# Shaping a nanobody against the Escherichia coli inhibitor of vertebrate lysozyme

An exposed strand edge needs backbone hydrogen bonds, a nonpolar surface needs covering, and nearby charges need either partners or water. The site on the Escherichia coli inhibitor of vertebrate lysozyme posed all three problems to a nanobody at once. All structures and binding outcomes described here came from computation, and none was measured.

Target sequence: QDDLTISSLAKGETTKAAFNQMVQGHKLPAWVMKGGTYTPAQTVTLGDETYQVMSACKPHDCGSQRIAVMWSEKSNQMTGLFSTIDEKTSQEKLTWLNVNDALSIDGKTVLFAALTGSLENHPDGFNFK

Starting nanobody: EVQLVESGGGLVQPGGSLTLSCAASGSTFDIDFMAWYRQAPGKKRELVAGITSDGTTLYMDSVKGRFTISRDNAKNSVYLQMNSLRAEDTAVYYCAALQYGYEGYAYWGQGTLVTVSS

Residues are numbered sequentially along each chain, not by an antibody scheme. At the start, CDR3 lay along a target strand, with binder G104 and A106 bonded backbone to backbone with target L94 and E92. The binder's framework residues Y37 and W108 rested on target F112, and its L47 and M60 on target F126. Each candidate was made from, and compared with, the best design so far, called the template.

1. The swaps F33→H and E103→L were predicted to be damaging, and the starting design remained the template. Binder F33 had rested on target I105, while binder E103 had lain against target K93 and T95, forming a salt bridge with the lysine. The candidate could not be placed reliably. Losing either the charge pair or the nonpolar contact might have been responsible.

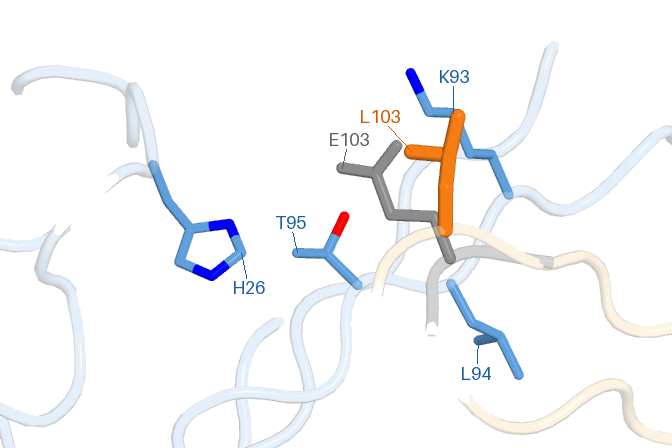
E103→L with target H26, K93, L94 and T95, showing the old side chain in gray, the new one in orange and target residues in blue. Each close-up shows one of several predicted models, with close polar atoms joined by dashes; the text follows the consensus of the predictions, so the two can differ.

2. With Y100→A, E103→D, Y105→E and A106→L, predicted affinity decreased. The binder gave up two aromatic rings, Y100 against target W96, I105 and K108, and Y105 along target Q91 to K93. It also gained bulk where its alanine had fitted among target E92, L94 and F112. No dependable complex emerged, and the four effects could not be separated.

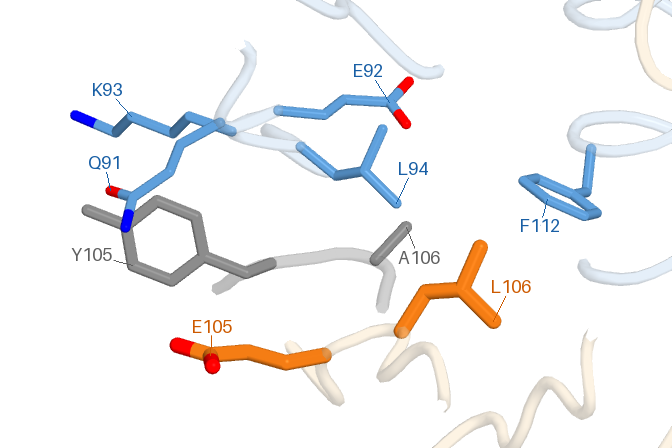
A106→L and Y105→E beside target Q91, E92, K93, L94 and F112.

3. The pair T56→R and L58→V was computed to be favorable and was carried into the template. Binder T56 had only grazed target I105, whereas the long, positive arginine formed a salt bridge with target D106. The valine kept the leucine's contact with target F128 and exchanged target T109 for F126. Together these changes apparently outweighed losses elsewhere, including the salt bridge from binder K44 to target E120.

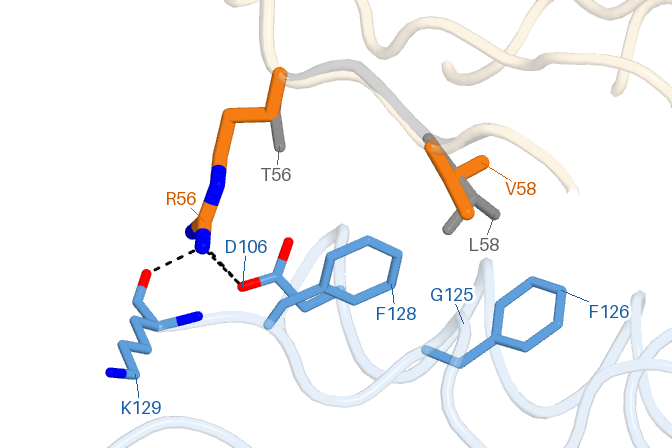
L58→V and T56→R with target D106, F126 and F128, the old binder superimposed on the new pose.

4. Combining Y102→H with G104→Q lowered predicted affinity. Binder Y102 had leaned on target H26, but histidine only brushed target W96 and V99. Binder Q104 retained the backbone bond to target L94 without adding a contact. The lost ring contact could have mattered, as could the loss of glycine's conformational freedom.

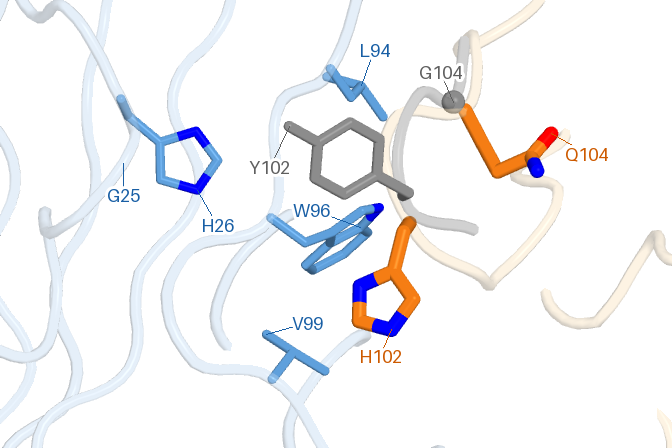
G104→Q and Y102→H near target H26, L94, W96 and V99.

5. R56→N with E103→K was predicted to be severely damaging. These swaps removed the binder's salt bridge partners for target D106 and K93, and the second put a positive charge where it might repel that lysine. Poorer charge matching was a plausible cause, although the modelled complex was too uncertain to show new contacts.

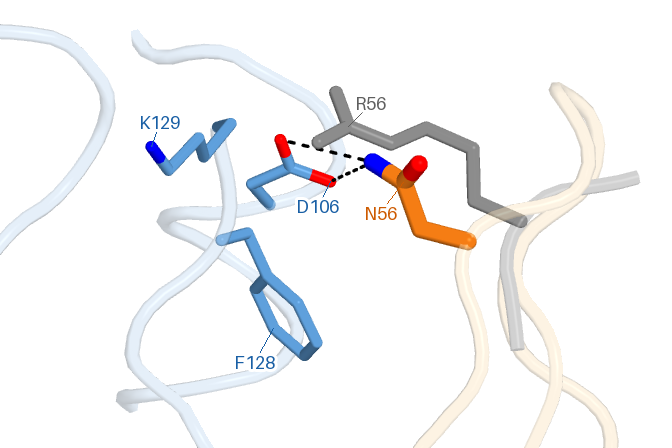
R56→N with target D106, F128 and K129.

6. The aromatic exchanges F33→Y and Y100→F were predicted to be tolerated, leaving the template unchanged. At binder position 33, either ring lay on target T109. Binder F100 kept the tyrosine's contact with target K108 and also reached target W96 and I105. In this setting, the presence of a hydroxyl on either ring seemed to matter little.

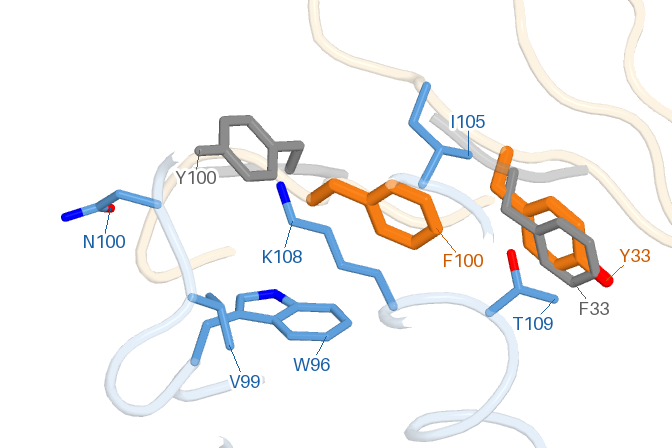
Y100→F and F33→Y among target W96, I105, K108 and T109.

7. Pairing Y100→F with G104→W was computed to be unfavorable. The tryptophan preserved the backbone bond and pressed against target L94, W96 and K108, but binder V58 and M60 lost their respective contacts with target F128 and F126. Since Y100→F had been tolerated in candidate 6, suspicion fell on the tryptophan, whose local packing may have disturbed the wider fit.

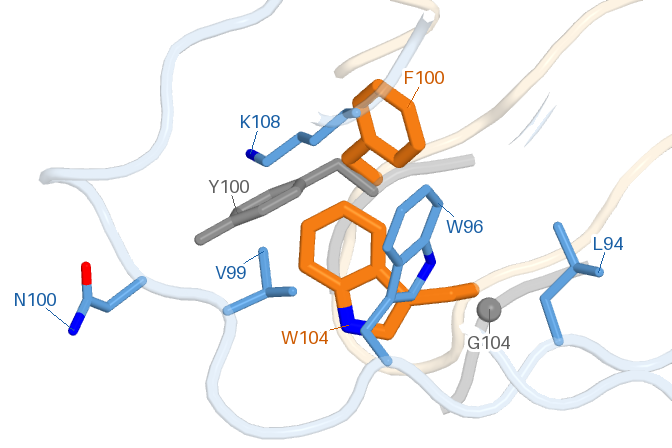
G104→W and Y100→F beside target L94, W96 and K108.

8. After V58→L and G101→E, predicted affinity was about the same, and neither swap was kept. The leucine touched target T109 in place of F126 while staying on target F128, suggesting that either aliphatic side chain could serve. At binder position 101, glutamate had as little contact with target W96 as glycine had.

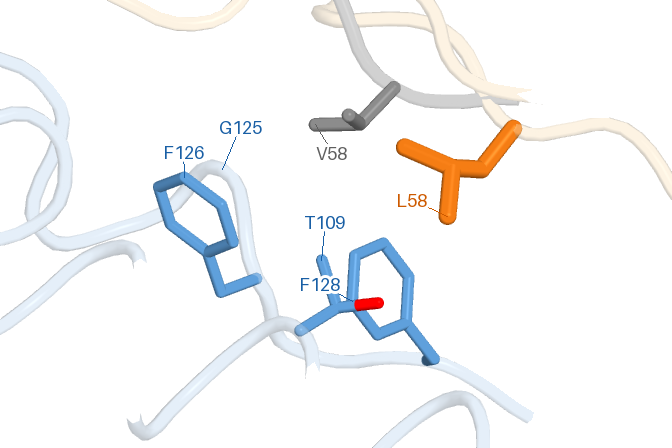
V58→L with target T109, G125, F126 and F128.

9. L98→I and Y102→E brought a large increase in predicted affinity, and both entered the template. Isoleucine covered target F112 as leucine had, while glutamate gave up the tyrosine's contact with target H26. Elsewhere, binder F33 reached target F112, and binder D32 and D54 settled against target I105. The swapped residues' own contacts did not explain the gain; a reseating of the loops was one possibility.

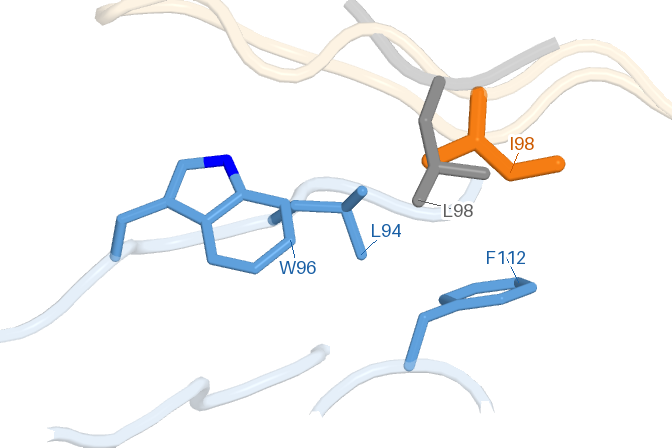
L98→I near target L94, W96 and F112.

10. The candidate carrying Q99→E and G101→S was computed to be unfavorable. Binder residue 99 still only skimmed target L94 and W96, while binder S101 gained a backbone hydrogen bond to that tryptophan. However, the contacts with target I105 and F112 acquired in candidate 9 disappeared, perhaps costing more than the bond supplied.

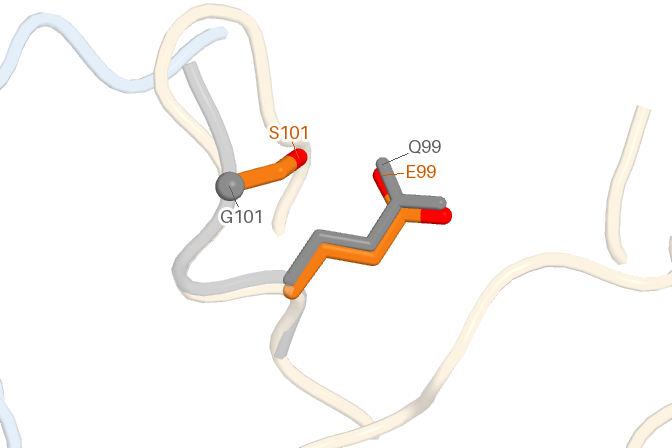
Q99→E and G101→S, with no target residue near enough to be drawn.

11. Together, D54→G, V58→L, Q99→E and Y100→F sharply decreased predicted affinity. Glycine removed an acid close to the like-charged target D106, but also ended packing against target I105. In this template, binder Y100 made hydrogen bonds to target K108 and T109, and phenylalanine made none of them. These losses probably contributed, although no swap was isolated.

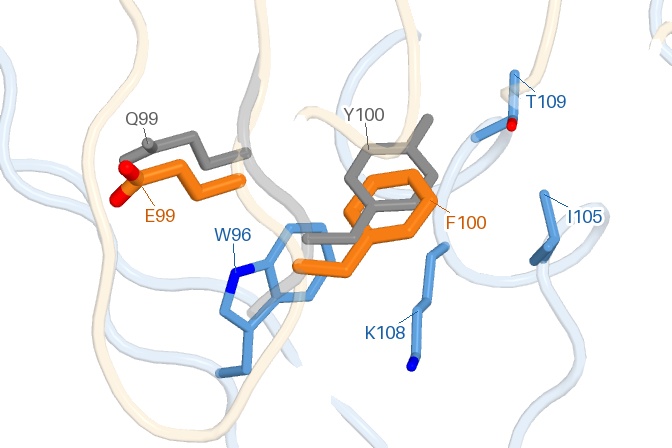
Y100→F and Q99→E with target W96, I105, K108 and T109.

12. Introducing F33→E and Q99→E was predicted to be damaging. Binder F33 had covered target T109 and F112, whereas glutamate offered only a hydrogen bond to the threonine. The nanobody shifted, with its E99 making a backbone hydrogen bond to target W96 and its Y37 meeting target F112 and T116. These gains apparently failed to repay the lost ring and the lost packing on target I105.

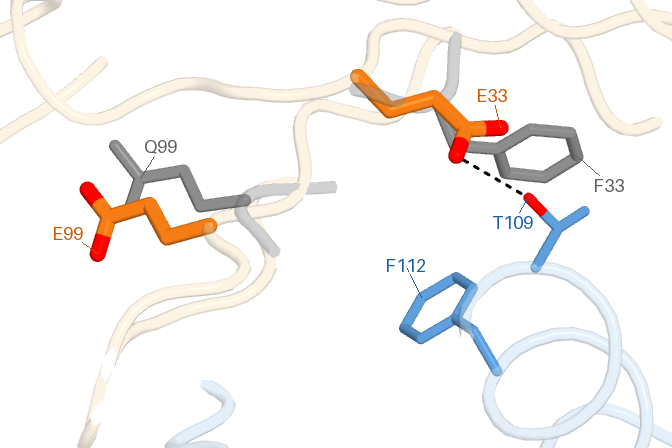
F33→E and Q99→E with target T109 and F112.

13. The set F33→E, Q99→E, Y100→F and G101→S was predicted to be advantageous and became the template. The nanobody again shifted, bringing its Y37 onto target F112 and T116. Binder E33 now packed against target T109 as well as bonding to it, binder F100 lay on target W96 and K108, and binder S101 scarcely met the target. Only the last two swaps distinguished this candidate from the preceding one, so one or both made the difference. All four had appeared in unfavorable candidates, suggesting that their value depended on their neighbors.

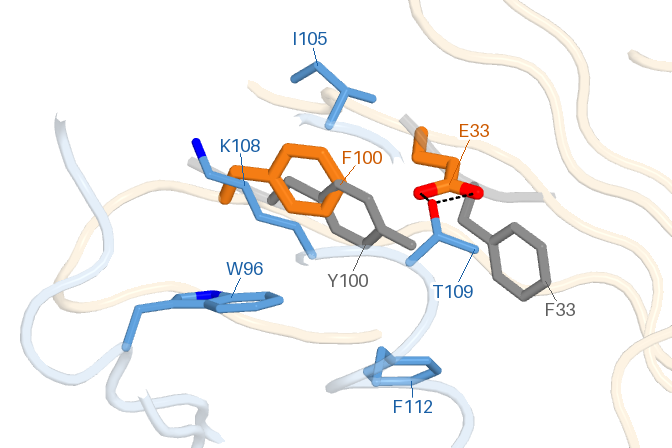
Y100→F and F33→E among target W96, K108, T109 and F112.

14. Predicted affinity fell with V58→N and E99→W. Asparagine stayed against target F128 and added a hydrogen bond to target D106, while tryptophan merely preserved the backbone bond to target W96. The contacts gave no clear explanation, though placing an amide on a nonpolar surface can carry a cost in lost hydration.

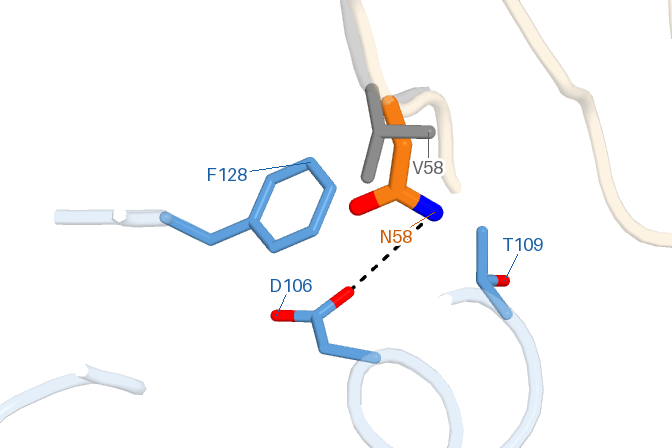
V58→N beside target D106, T109 and F128.

15. G104→Q together with A106→W was computed to be strongly unfavorable. Both small binder residues had paired with the target strand, at L94 and E92, and no reliable complex was found after their enlargement. Because Q104 had preserved that pairing in candidate 4, the likelier disruption was tryptophan crowding the space bounded by target E92, L94 and F112.

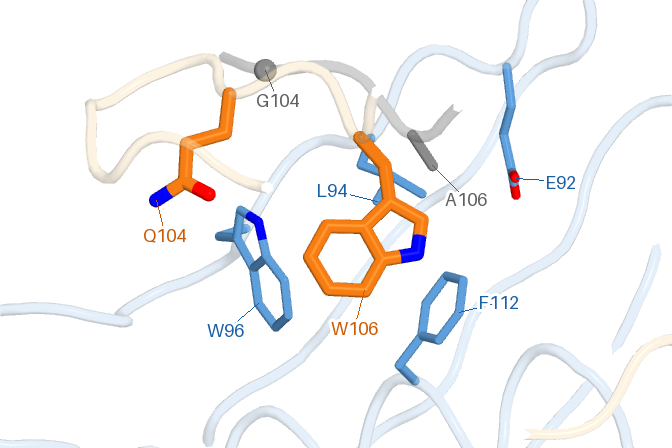
A106→W and G104→Q with target E92, L94, W96 and F112.

16. The swaps Y59→I and F100→V reduced predicted affinity. Binder position 59 had no lasting target contact in either form. Valine still touched target W96 and K108, but presumably covered them less fully than a ring, and binder E103 lost its hold on target T95. An indirect effect of the isoleucine could not be excluded.

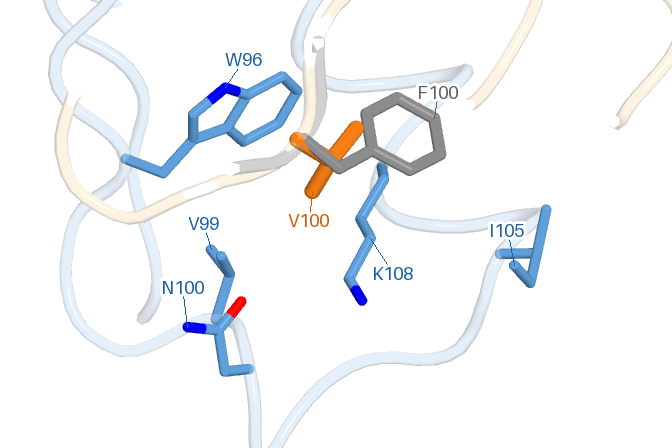
F100→V near target W96, I105 and K108.

17. V58→L with S101→E was computed to be roughly neutral, so the template stood. Leucine added target T109 to the existing contact with target F128, and glutamate gained a backbone hydrogen bond to target W96. Binder E102 and E103 meanwhile lost packing on target H26 and T95, respectively. As in candidate 8, contacts seemed to be redistributed without net benefit.

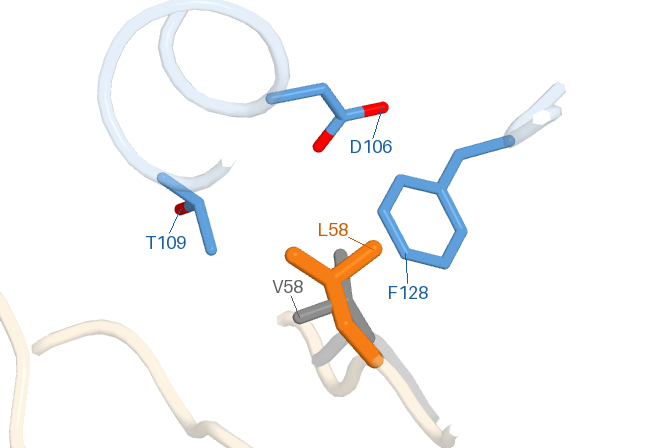
V58→L beside target D106, T109 and F128.

18. With E33→H and A106→M, predicted affinity dropped steeply. Binder E33 had bonded to target T109, and binder A106 had nestled against target E92, L94 and F112. The new arrangement could not be modelled with confidence. Crowding by methionine would agree with candidates 2 and 15, but H33 had also accompanied an uncertain complex in candidate 1, so both swaps remained suspect.

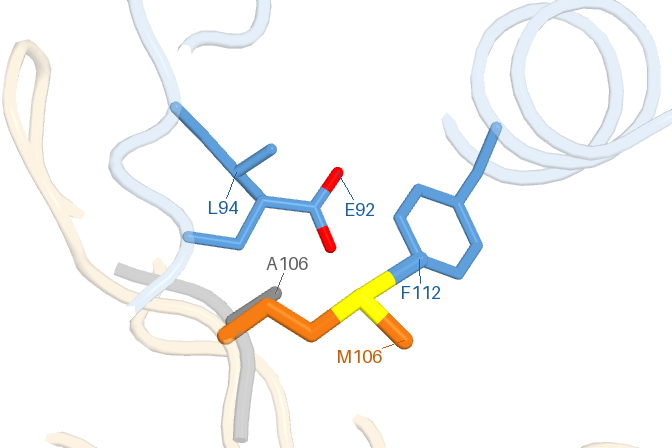
A106→M among target E92, L94 and F112.

19. The combination of R56→V and E103→T was predicted to be damaging and was set aside. Binder R56 by now only brushed target I105 and D106, and valine made no steady contact. Binder E103 had packed against and hydrogen-bonded to target T95, whereas threonine barely reached target K93 and L94. Reduced reach or lost charge at either position could have accounted for the decline.

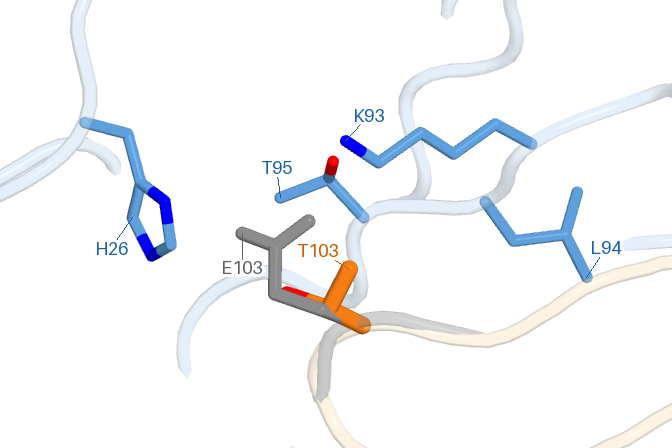
E103→T with target H26, K93, L94 and T95.

Candidate 13 was the best design overall, with a confidently modelled interface and predicted binding far better than at the start. It carried F33→E, T56→R, L58→V, L98→I, Q99→E, Y100→F, G101→S and Y102→E.

Final nanobody: EVQLVESGGGLVQPGGSLTLSCAASGSTFDIDEMAWYRQAPGKKRELVAGITSDGRTVYMDSVKGRFTISRDNAKNSVYLQMNSLRAEDTAVYYCAAIEFSEEGYAYWGQGTLVTVSS

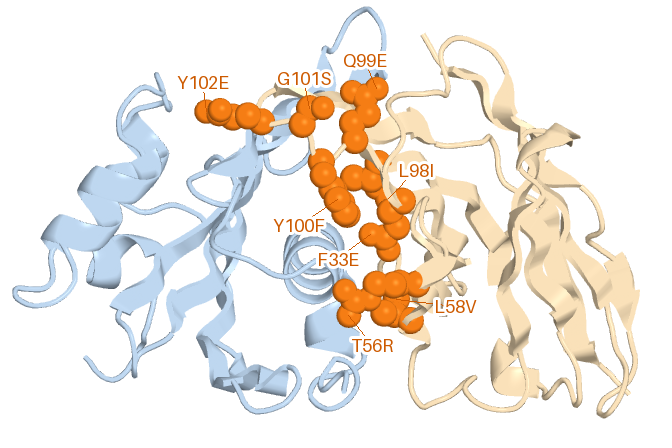
The whole final complex, with the target pale blue, the binder pale orange and side chains that differ from the start as orange spheres.

The predictions favored a binder that paired closely with the target strand at E92 and L94 through two small residues, its own G104 and A106. Around that pairing, binder Y37, I98 and W108 covered target F112, binder L47 and M60 covered target F126, and binder Y105 lay along target Q91 and K93. Favored designs had an aromatic ring at binder position 100 against target W96 and K108, valine or leucine at 58 against target F128, and glutamate at 103 near target K93 and T95. Binder R56, near target D106, and the I98 and E102 pair accompanied predicted gains, though none was tested alone. Binder position 33 accepted phenylalanine or tyrosine against target T109, while glutamate there was favored only alongside several CDR3 swaps.

The predictions disfavored every candidate that enlarged binder residue 104 or 106, replaced its E103, removed its ring at 100 or placed histidine at 33. Because these swaps always came with others, they are patterns to avoid rather than isolated causes.